# Side-chain substitutions in a nanobody against a DUF3237 protein

The target was a DUF3237 domain-containing protein from unclassified Betaproteobacteria.

Target sequence: MTIQRGLKSVAVCATILFASLVQSAPTLEAIGTFKMDLQESSAIDNQAISGKFGGGTLTFSNGGGAVIETCVEDGYIKSSGIIDFNLRCFAKLDDGVAMLIRYTGLIKTGEGFWDRFLAGEVTGPGRSMDFWCNEMKMITTSEKYGWVNETMFIGEGANLSVPTADGPGIVHYELYALRH

Starting nanobody, numbered sequentially along the chain: QVQLVESGGGSVQAGGSLRLSCAASGSVSDIAALGWFRQAPGKEREGVAALHRILDTVYYANSVKGRFTVSLDNAKNTVYLQMNSLKPEDTALYYCAATKLFWFLMRGRNDYTYWGQGTQVTVSA

Folding the sequences together gives this model.
Amino acid sequence: MTIQRGLKSVAVCATILFASLVQSAPTLEAIGTFKMDLQESSAIDNQAISGKFGGGTLTFSNGGGAVIETCVEDGYIKSSGIIDFNLRCFAKLDDGVAMLIRYTGLIKTGEGFWDRFLAGEVTGPGRSMDFWCNEMKMITTSEKYGWVNETMFIGEGANLSVPTADGPGIVHYELYALRH
Amino acid sequence: QVQLVESGGGSVQAGGSLRLSCAASGSVSDIAALGWFRQAPGKEREGVAALHRILDTVYYANSVKGRFTVSLDNAKNTVYLQMNSLKPEDTALYYCAATKLFWFLMRGRNDYTYWGQGTQVTVSA
């Protein structure tokens, strides 16, 4: 029986052969975007922060997604200046089914980040951000989206801005599925 | 629940210096930022300088950079504005302001909840 030589089929076979000879690290597959509207954020004390979000979208690369209804964040500023944050969202998928989203993450800023961010600039990773990522999990009973229950997501920070008189702030992650 | 009292205003000739003080009292442990705004006659209140005391970050309006310095004495809950090389254009009523917001536009007056009564600074040519 002749193996059908499709470009993808041949690449998969070659990849499998190379993988069996060389152990590879986990990979990240681009899978969507996660955008939240930052409505308000307040200090609790010198280290603890609260955040309220509402509105925004989750969009999957293959189409479909969810509306972000509300999120609550708690953040903690470590003695190193790194911010450790946790977030929980309630969302509604486009099939009308509810979804819970949870993530934890870290921000380590580069020089000048806070100056630009608190000046109202839209900022993201690159020359002014050392690290901004999250680990994200989703829970739903949707048949269409049941695959999210078995997926560990990684969010890479793309854009961040504060609320202004013109509207809410922006928190934007590019989402990846962790493949092992 | 937060009171802000400014002092240190006055009259000075161009090139002179003044130091403004703003004492904060009441429920101050969760104040994330304190700053200075000013309002010249016929103009809107504008941000001058602010300090985010938790992120340890400062904002200065472009018109005052290099001439004004904001600082904070945490033990006294007092923010200062050192104003050097004063110009007639700096003549305004100067307000102290504070906010409990953490992520916000530091120059934006609408994000500051607590305000002092203001202190007049007059710079003559």

All structures and changes in binding were computed, not measured.

## 1. R53N/R107L

In the starting binder, Arg53 of CDR2 hydrogen-bonded to target Asn46, and Arg107 of CDR3 grazed target Ala119. In the prediction, R53N/R107L rendered the binder less sticky toward the target, so the starting design remained the incumbent. Neither new residue held a steady contact, although binder Tyr59 reached target Ala119. The lost hydrogen bond may have contributed.

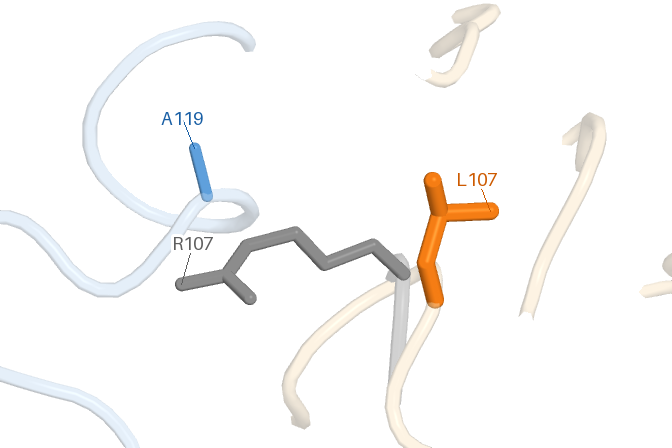
R107L beside target Ala119, with the old side chain gray, the new one orange and the target blue. Throughout, dashed lines are the polar contacts of just the one model drawn; only those that persist from model to model count as bonds in the text.

## 2. L101Q/L105S

Binder Leu101 and Leu105, both in CDR3, rested against target Glu40 and Ala119, respectively. With L101Q/L105S, the binder was expected to bind less tightly than the incumbent. Gln101 hydrogen-bonded to target Ser41, as did the backbone of binder Phe102, and Ser105 bonded to the backbone of target Leu118. These bonds perhaps failed to repay the cost of dehydrating polar groups and giving up leucine packing.

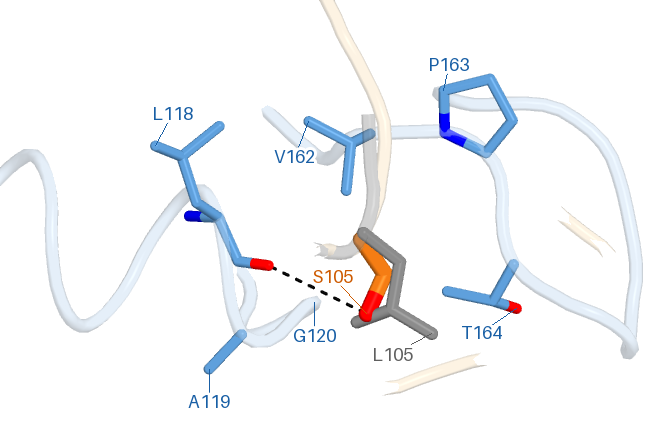
L105S among target Leu118, Ala119, Val162 and Pro163.

## 3. S29N/F104L

Binder Ser29 in CDR1 had no stable partner, while Phe104 in CDR3 brushed target Leu118 and Val162. Per the model, binding after S29N/F104L moved downward, and the incumbent stood. Asn29 likewise found no partner, and Leu104 kept the same light contacts. Binder Leu101 left target Glu40, but the contacts offered no clear explanation.

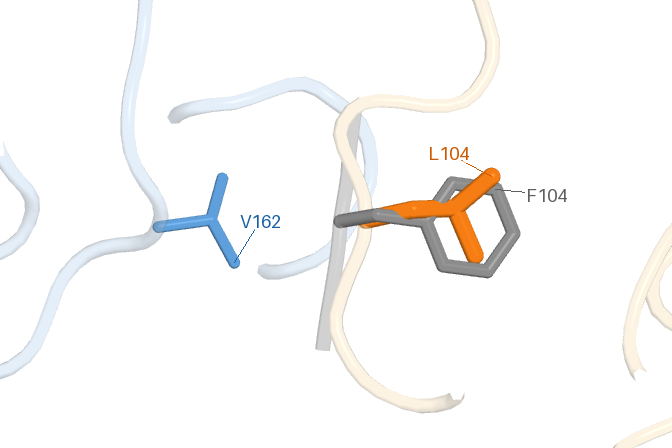
F104L beside target Val162.

## 4. L101T/F104L

The same substitution of Phe104 was paired with threonine at binder Leu101, which lay against target Glu40. Once L101T/F104L was made, the binder was predicted to grip more tightly than the incumbent, and replaced it.

Thr101 only skimmed target Ser41, and Leu104 remained peripheral. Binder Thr57 gained a hydrogen bond to target Asp115, while binder Phe102 traded packing against target Ser41 and Ser42 for a backbone hydrogen bond to Ser41. Threonine favors extended backbones and may have helped align CDR3 with this target strand.

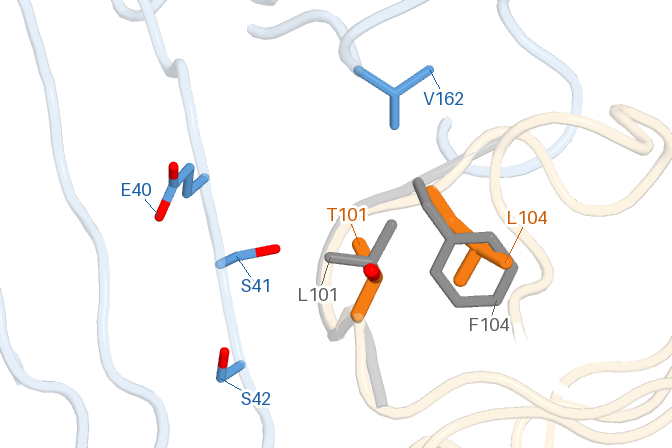
L101T/F104L with target Glu40, Ser41, Ser42 and Val162.

## 5. D30S/I54L

Binder Asp30 in CDR1 hydrogen-bonded to the backbone of target Asp45, and Ile54 in CDR2 leaned on target Asn46. Introduced into the binder, D30S/I54L gave an improved predicted affinity, and both substitutions were carried forward.

Ser30 lightly touched target Ala43 and Ile44, whereas Leu54 spanned target Ala43, Asn46 and Ile77. Leucine branches farther from the backbone than isoleucine, which may have suited this partly nonpolar patch. Among other shifts, the hydrogen bond to target Asp115 passed from binder Thr57 to the Val58 backbone, and binder Tyr59 settled against target Ala119.

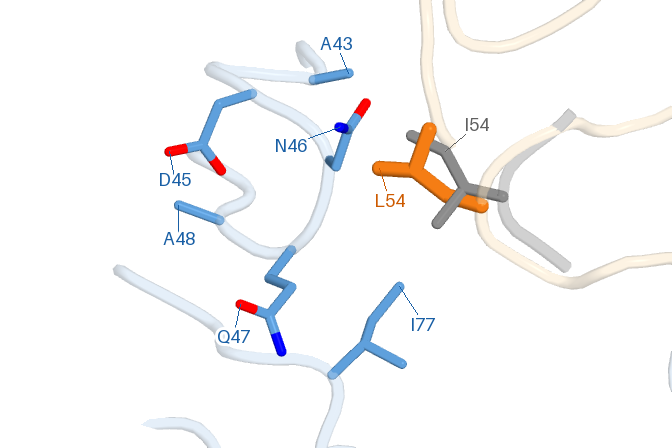
I54L among target Ala43, Asn46, Ile77 and their neighbors.

## 6. S30G/D111G

Binder Ser30 grazed target Ala43 and Ile44, and Asp111 in CDR3 just reached target Pro163. In the model, S30G/D111G made the binder less sticky than the incumbent. Gly30 lay loosely along target residues 43 to 46, and Gly111 made no lasting contact. Binder Leu54 lost target Ile77, and binder Phe102 lost its packing and backbone pairing with target Ser41. The glycines may have left both loops too flexible.

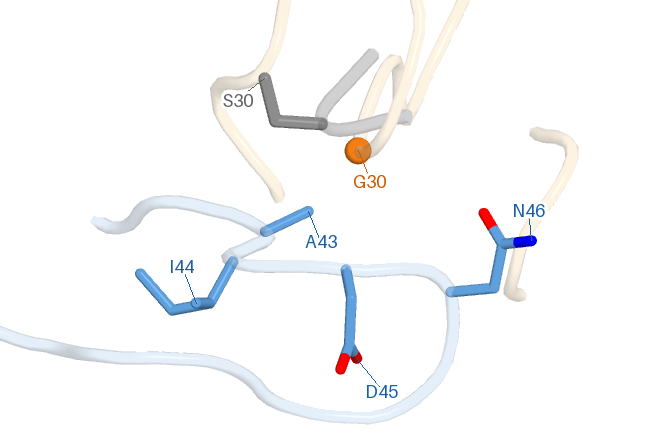
S30G alongside target Ala43, Ile44, Asp45 and Asn46.

## 7. S29N/L104I

Binder Ser29 now brushed target Asp45 and Asn46, as Leu104 did target Leu118 and Val162. With S29N/L104I, the binder was expected to bind less tightly, and the incumbent was retained. The contacts were unchanged and did not explain the result. Both variants containing Asn29 had lost ground, which cast suspicion on it without isolating its effect.

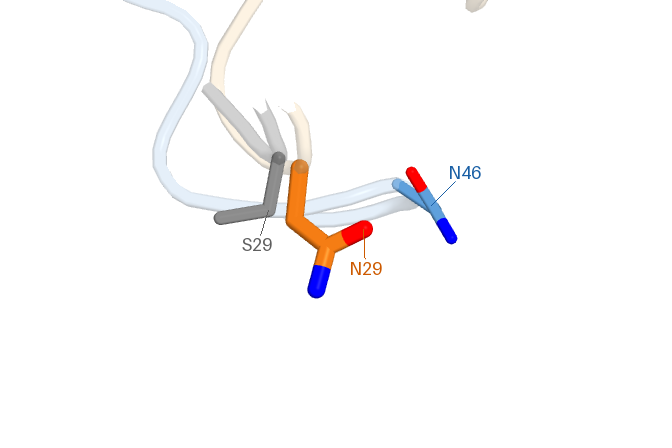
S29N beside target Asn46.

## 8. T57A/W103L

Binder Thr57 in CDR2 sat against target Trp114 and Asp115. Trp103 in CDR3 contacted target Leu38, Ser41, Ile83, Trp114, Phe117, Leu118 and Val162. Per the model, binding after T57A/W103L moved upward, and the variant became the incumbent.

Ala57 kept the packing of threonine. Leu103 preserved the backbone hydrogen bond to target Ser41 but packed only against target Trp114. The reduced contact did not explain the gain; possibly the bulky indole had fitted this hydrophobic site only with strain.

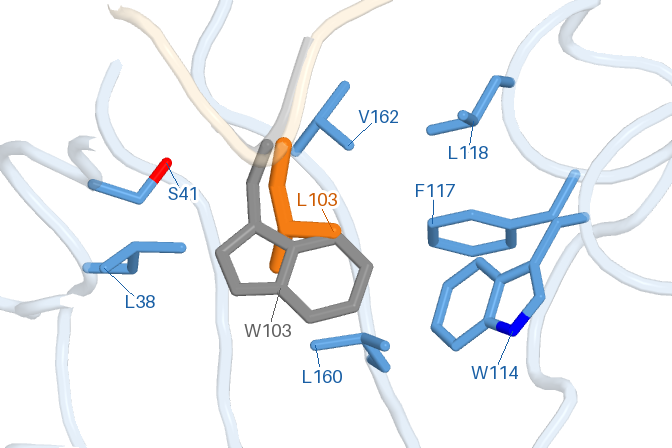
W103L among target Leu38, Ser41, Trp114, Phe117, Leu118 and Val162.

## 9. A32P/D111S

Binder Ala32 in CDR1 and Asp111 made glancing contacts with target Ala43 and Pro163, respectively. Introduced together, A32P/D111S gave a severely compromised predicted affinity. Pro32 pressed against target Ala43, while Ser111 had no steady partner. Despite some new packing elsewhere, binder Tyr59 and Leu105 lost target Ala119 and Val162, and binder Met106 lost its backbone bond to target Leu118. Proline, rigid and lacking an amide hydrogen, may have distorted the neighboring loops.

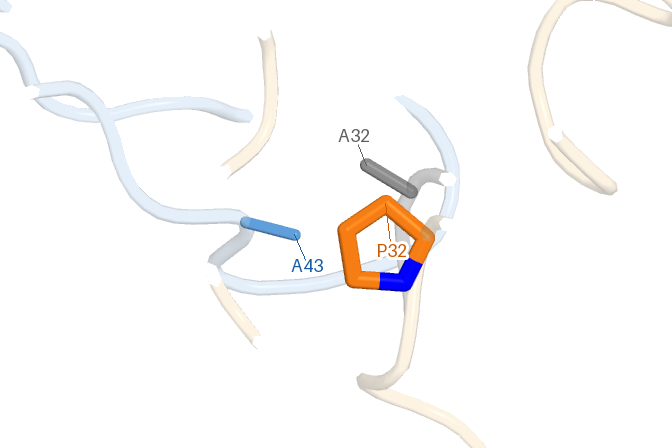
A32P beside target Ala43.

## 10. F102V/L105Y

Binder Phe102 hydrogen-bonded through its backbone to target Ser41 and covered target Ser41, Ser42, Ile49 and Ile77; binder Leu105 met target Val162. Once F102V/L105Y was made, the modelled grip was far looser than the incumbent's.

Val102 instead paired with and packed against target Ala43, Tyr105 contacted target Val162 and Pro163, and binder Arg53 lost its bond to target Asn46. Valine was probably too short to reach the isoleucines that the phenyl ring had covered.

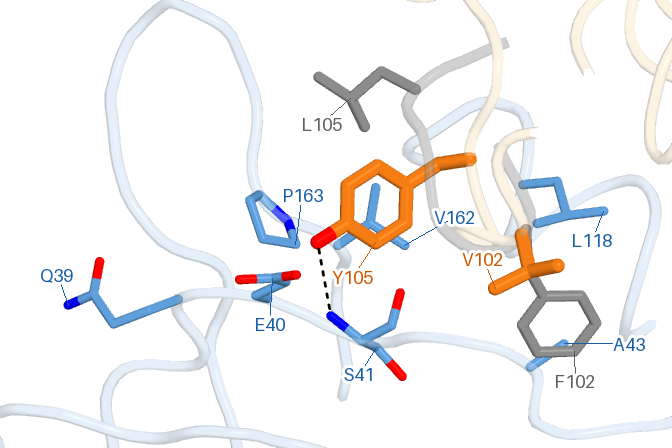
F102V/L105Y near target Ser41, Ala43, Val162 and Pro163, with the old binder laid onto the new pose.

## 11. F102D/L103Q

Binder Phe102 and Leu103 both bonded to target Ser41 and between them covered target Ile49, Ile77 and Trp114. In the prediction, F102D/L103Q rendered the binder far less sticky. No reliable pose emerged, so new contacts could not be assigned. Burying a carboxylate and an amide against these nonpolar residues would probably have been costly.

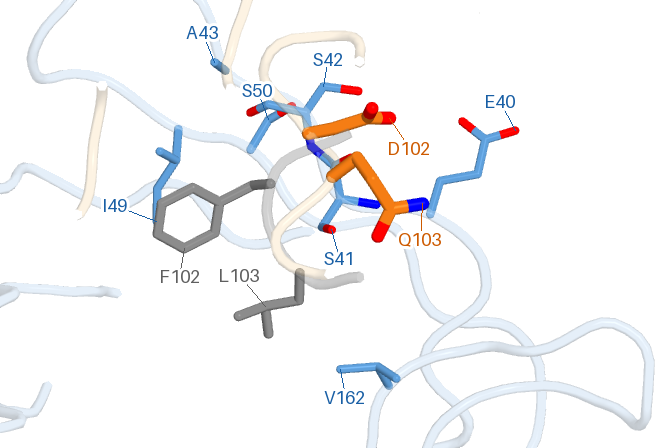
F102D/L103Q laid onto the earlier pose, near target Ser41, Ser42, Ile49 and Val162.

## 12. Y59I/L104E

Binder Tyr59 in CDR2 rested on target Ala119, and Leu104 skirted target Leu118 and Val162. With Y59I/L104E, the binder was expected to bind much less tightly. Neither new residue engaged the target steadily. CDR3 found other contacts but lost its packing against target Trp114 and Val162 and its backbone bond to target Leu118. Isoleucine may have lacked the reach of tyrosine, and glutamate probably suited its nonpolar surroundings poorly.

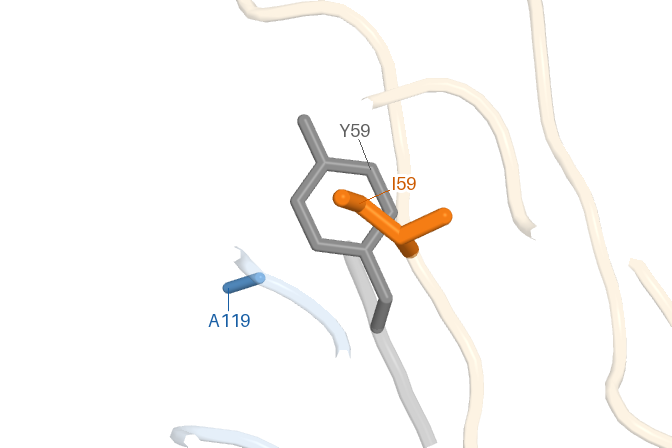
Y59I beside target Ala119.

## 13. S30K/D56T

Binder Ser30 lay at the edge of target Ala43 and Ile44, and Asp56 in CDR2 grazed target Asp115. Per the model, binding after S30K/D56T moved sharply downward, and the binder could not be placed with confidence. Such faint original contacts did not explain the loss. Lysine may have been too large, or Asp56 may have supported the CDR2 turn.

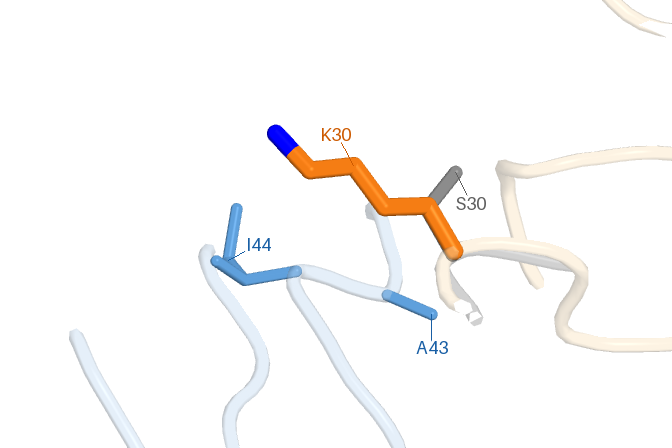
S30K laid onto the earlier pose, beside target Ala43 and Ile44.

## 14. L103E/L105Q

Binder Leu103 and Leu105 lay against target Trp114 and Val162, respectively. Once L103E/L105Q was made, the binder was predicted to grip far more loosely than the incumbent. The model found no dependable arrangement of the complex. As in variant 11, the likely cause was placing strongly hydrated side chains against a hydrophobic surface.

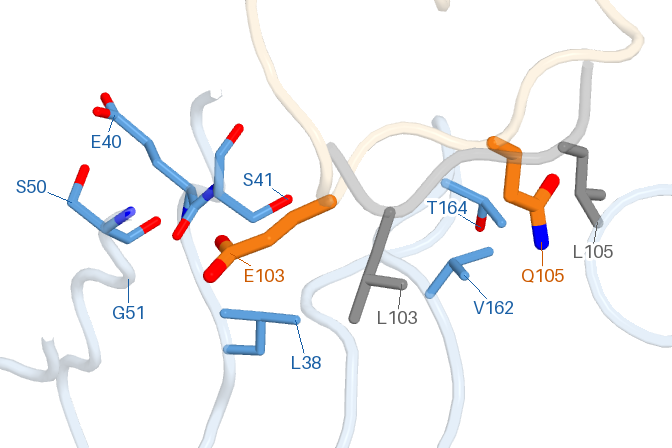
L103E/L105Q laid onto the earlier pose, near target Leu38, Glu40, Ser41 and Val162.

## 15. A57N/K100V

Binder Ala57 sat against target Trp114 and Asp115, and Lys100 in CDR3 paired backbone to backbone with target Ala43. Introduced into the binder, A57N/K100V gave a greatly compromised computed affinity, with no trustworthy pose. Asparagine may have crowded a site that accepted threonine and alanine, or valine may have altered the shape of CDR3.

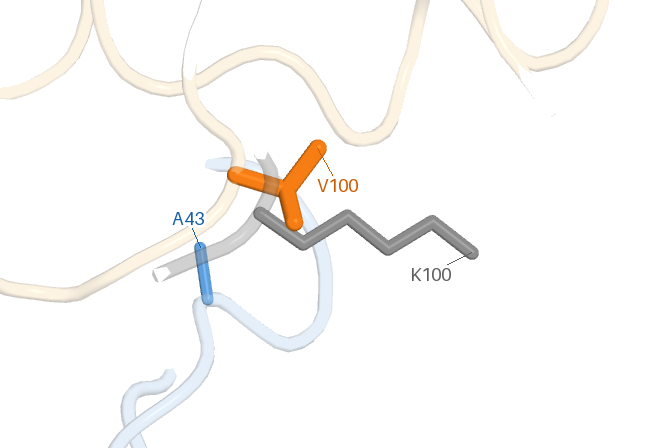
K100V beside target Ala43.

## The resulting design and the target's preferences

The best design was variant 8, which carried D30S/I54L/T57A/L101T/W103L/F104L. It was predicted to bind far better than the starting nanobody, with a confidently modelled interface.

Final sequence: QVQLVESGGGSVQAGGSLRLSCAASGSVSSIAALGWFRQAPGKEREGVAALHRLLDAVYYANSVKGRFTVSLDNAKNTVYLQMNSLKPEDTALYYCAATKTFLLLMRGRNDYTYWGQGTQVTVSA

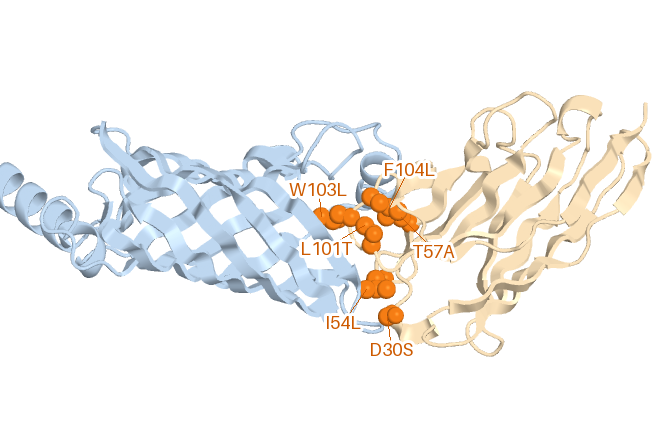
The whole final complex, with the target pale blue, the binder pale orange and the side chains that differ from the start as orange spheres.

Because substitutions came in pairs, individual preferences remained inferences. The predictions favored a CDR3 held by backbone hydrogen bonds: binder Lys100 to target Ala43, Phe102 and Leu103 to target Ser41, and Met106 to target Leu118. Around these bonds they favored nonpolar side chains, namely an aromatic ring at binder position 102 over target Ile49 and Ile77, and leucines at 103 and 105 against target Trp114 and Val162.

In CDR2, the favored residues were Arg53 bonded to target Asn46, Leu54 reaching target Ile77, a small residue at 57 against the target helix, and Tyr59 on target Ala119.

The predictions argued against charged or polar side chains at binder positions 102 to 105, and against shortening Phe102. More tentatively, they disfavored asparagine at 29 or 57, glycine or lysine at 30, proline at 32 and valine at 100. Overall, they favored well-fitted hydrophobic groups and intact backbone pairing over sheer bulk or additional polar side chains.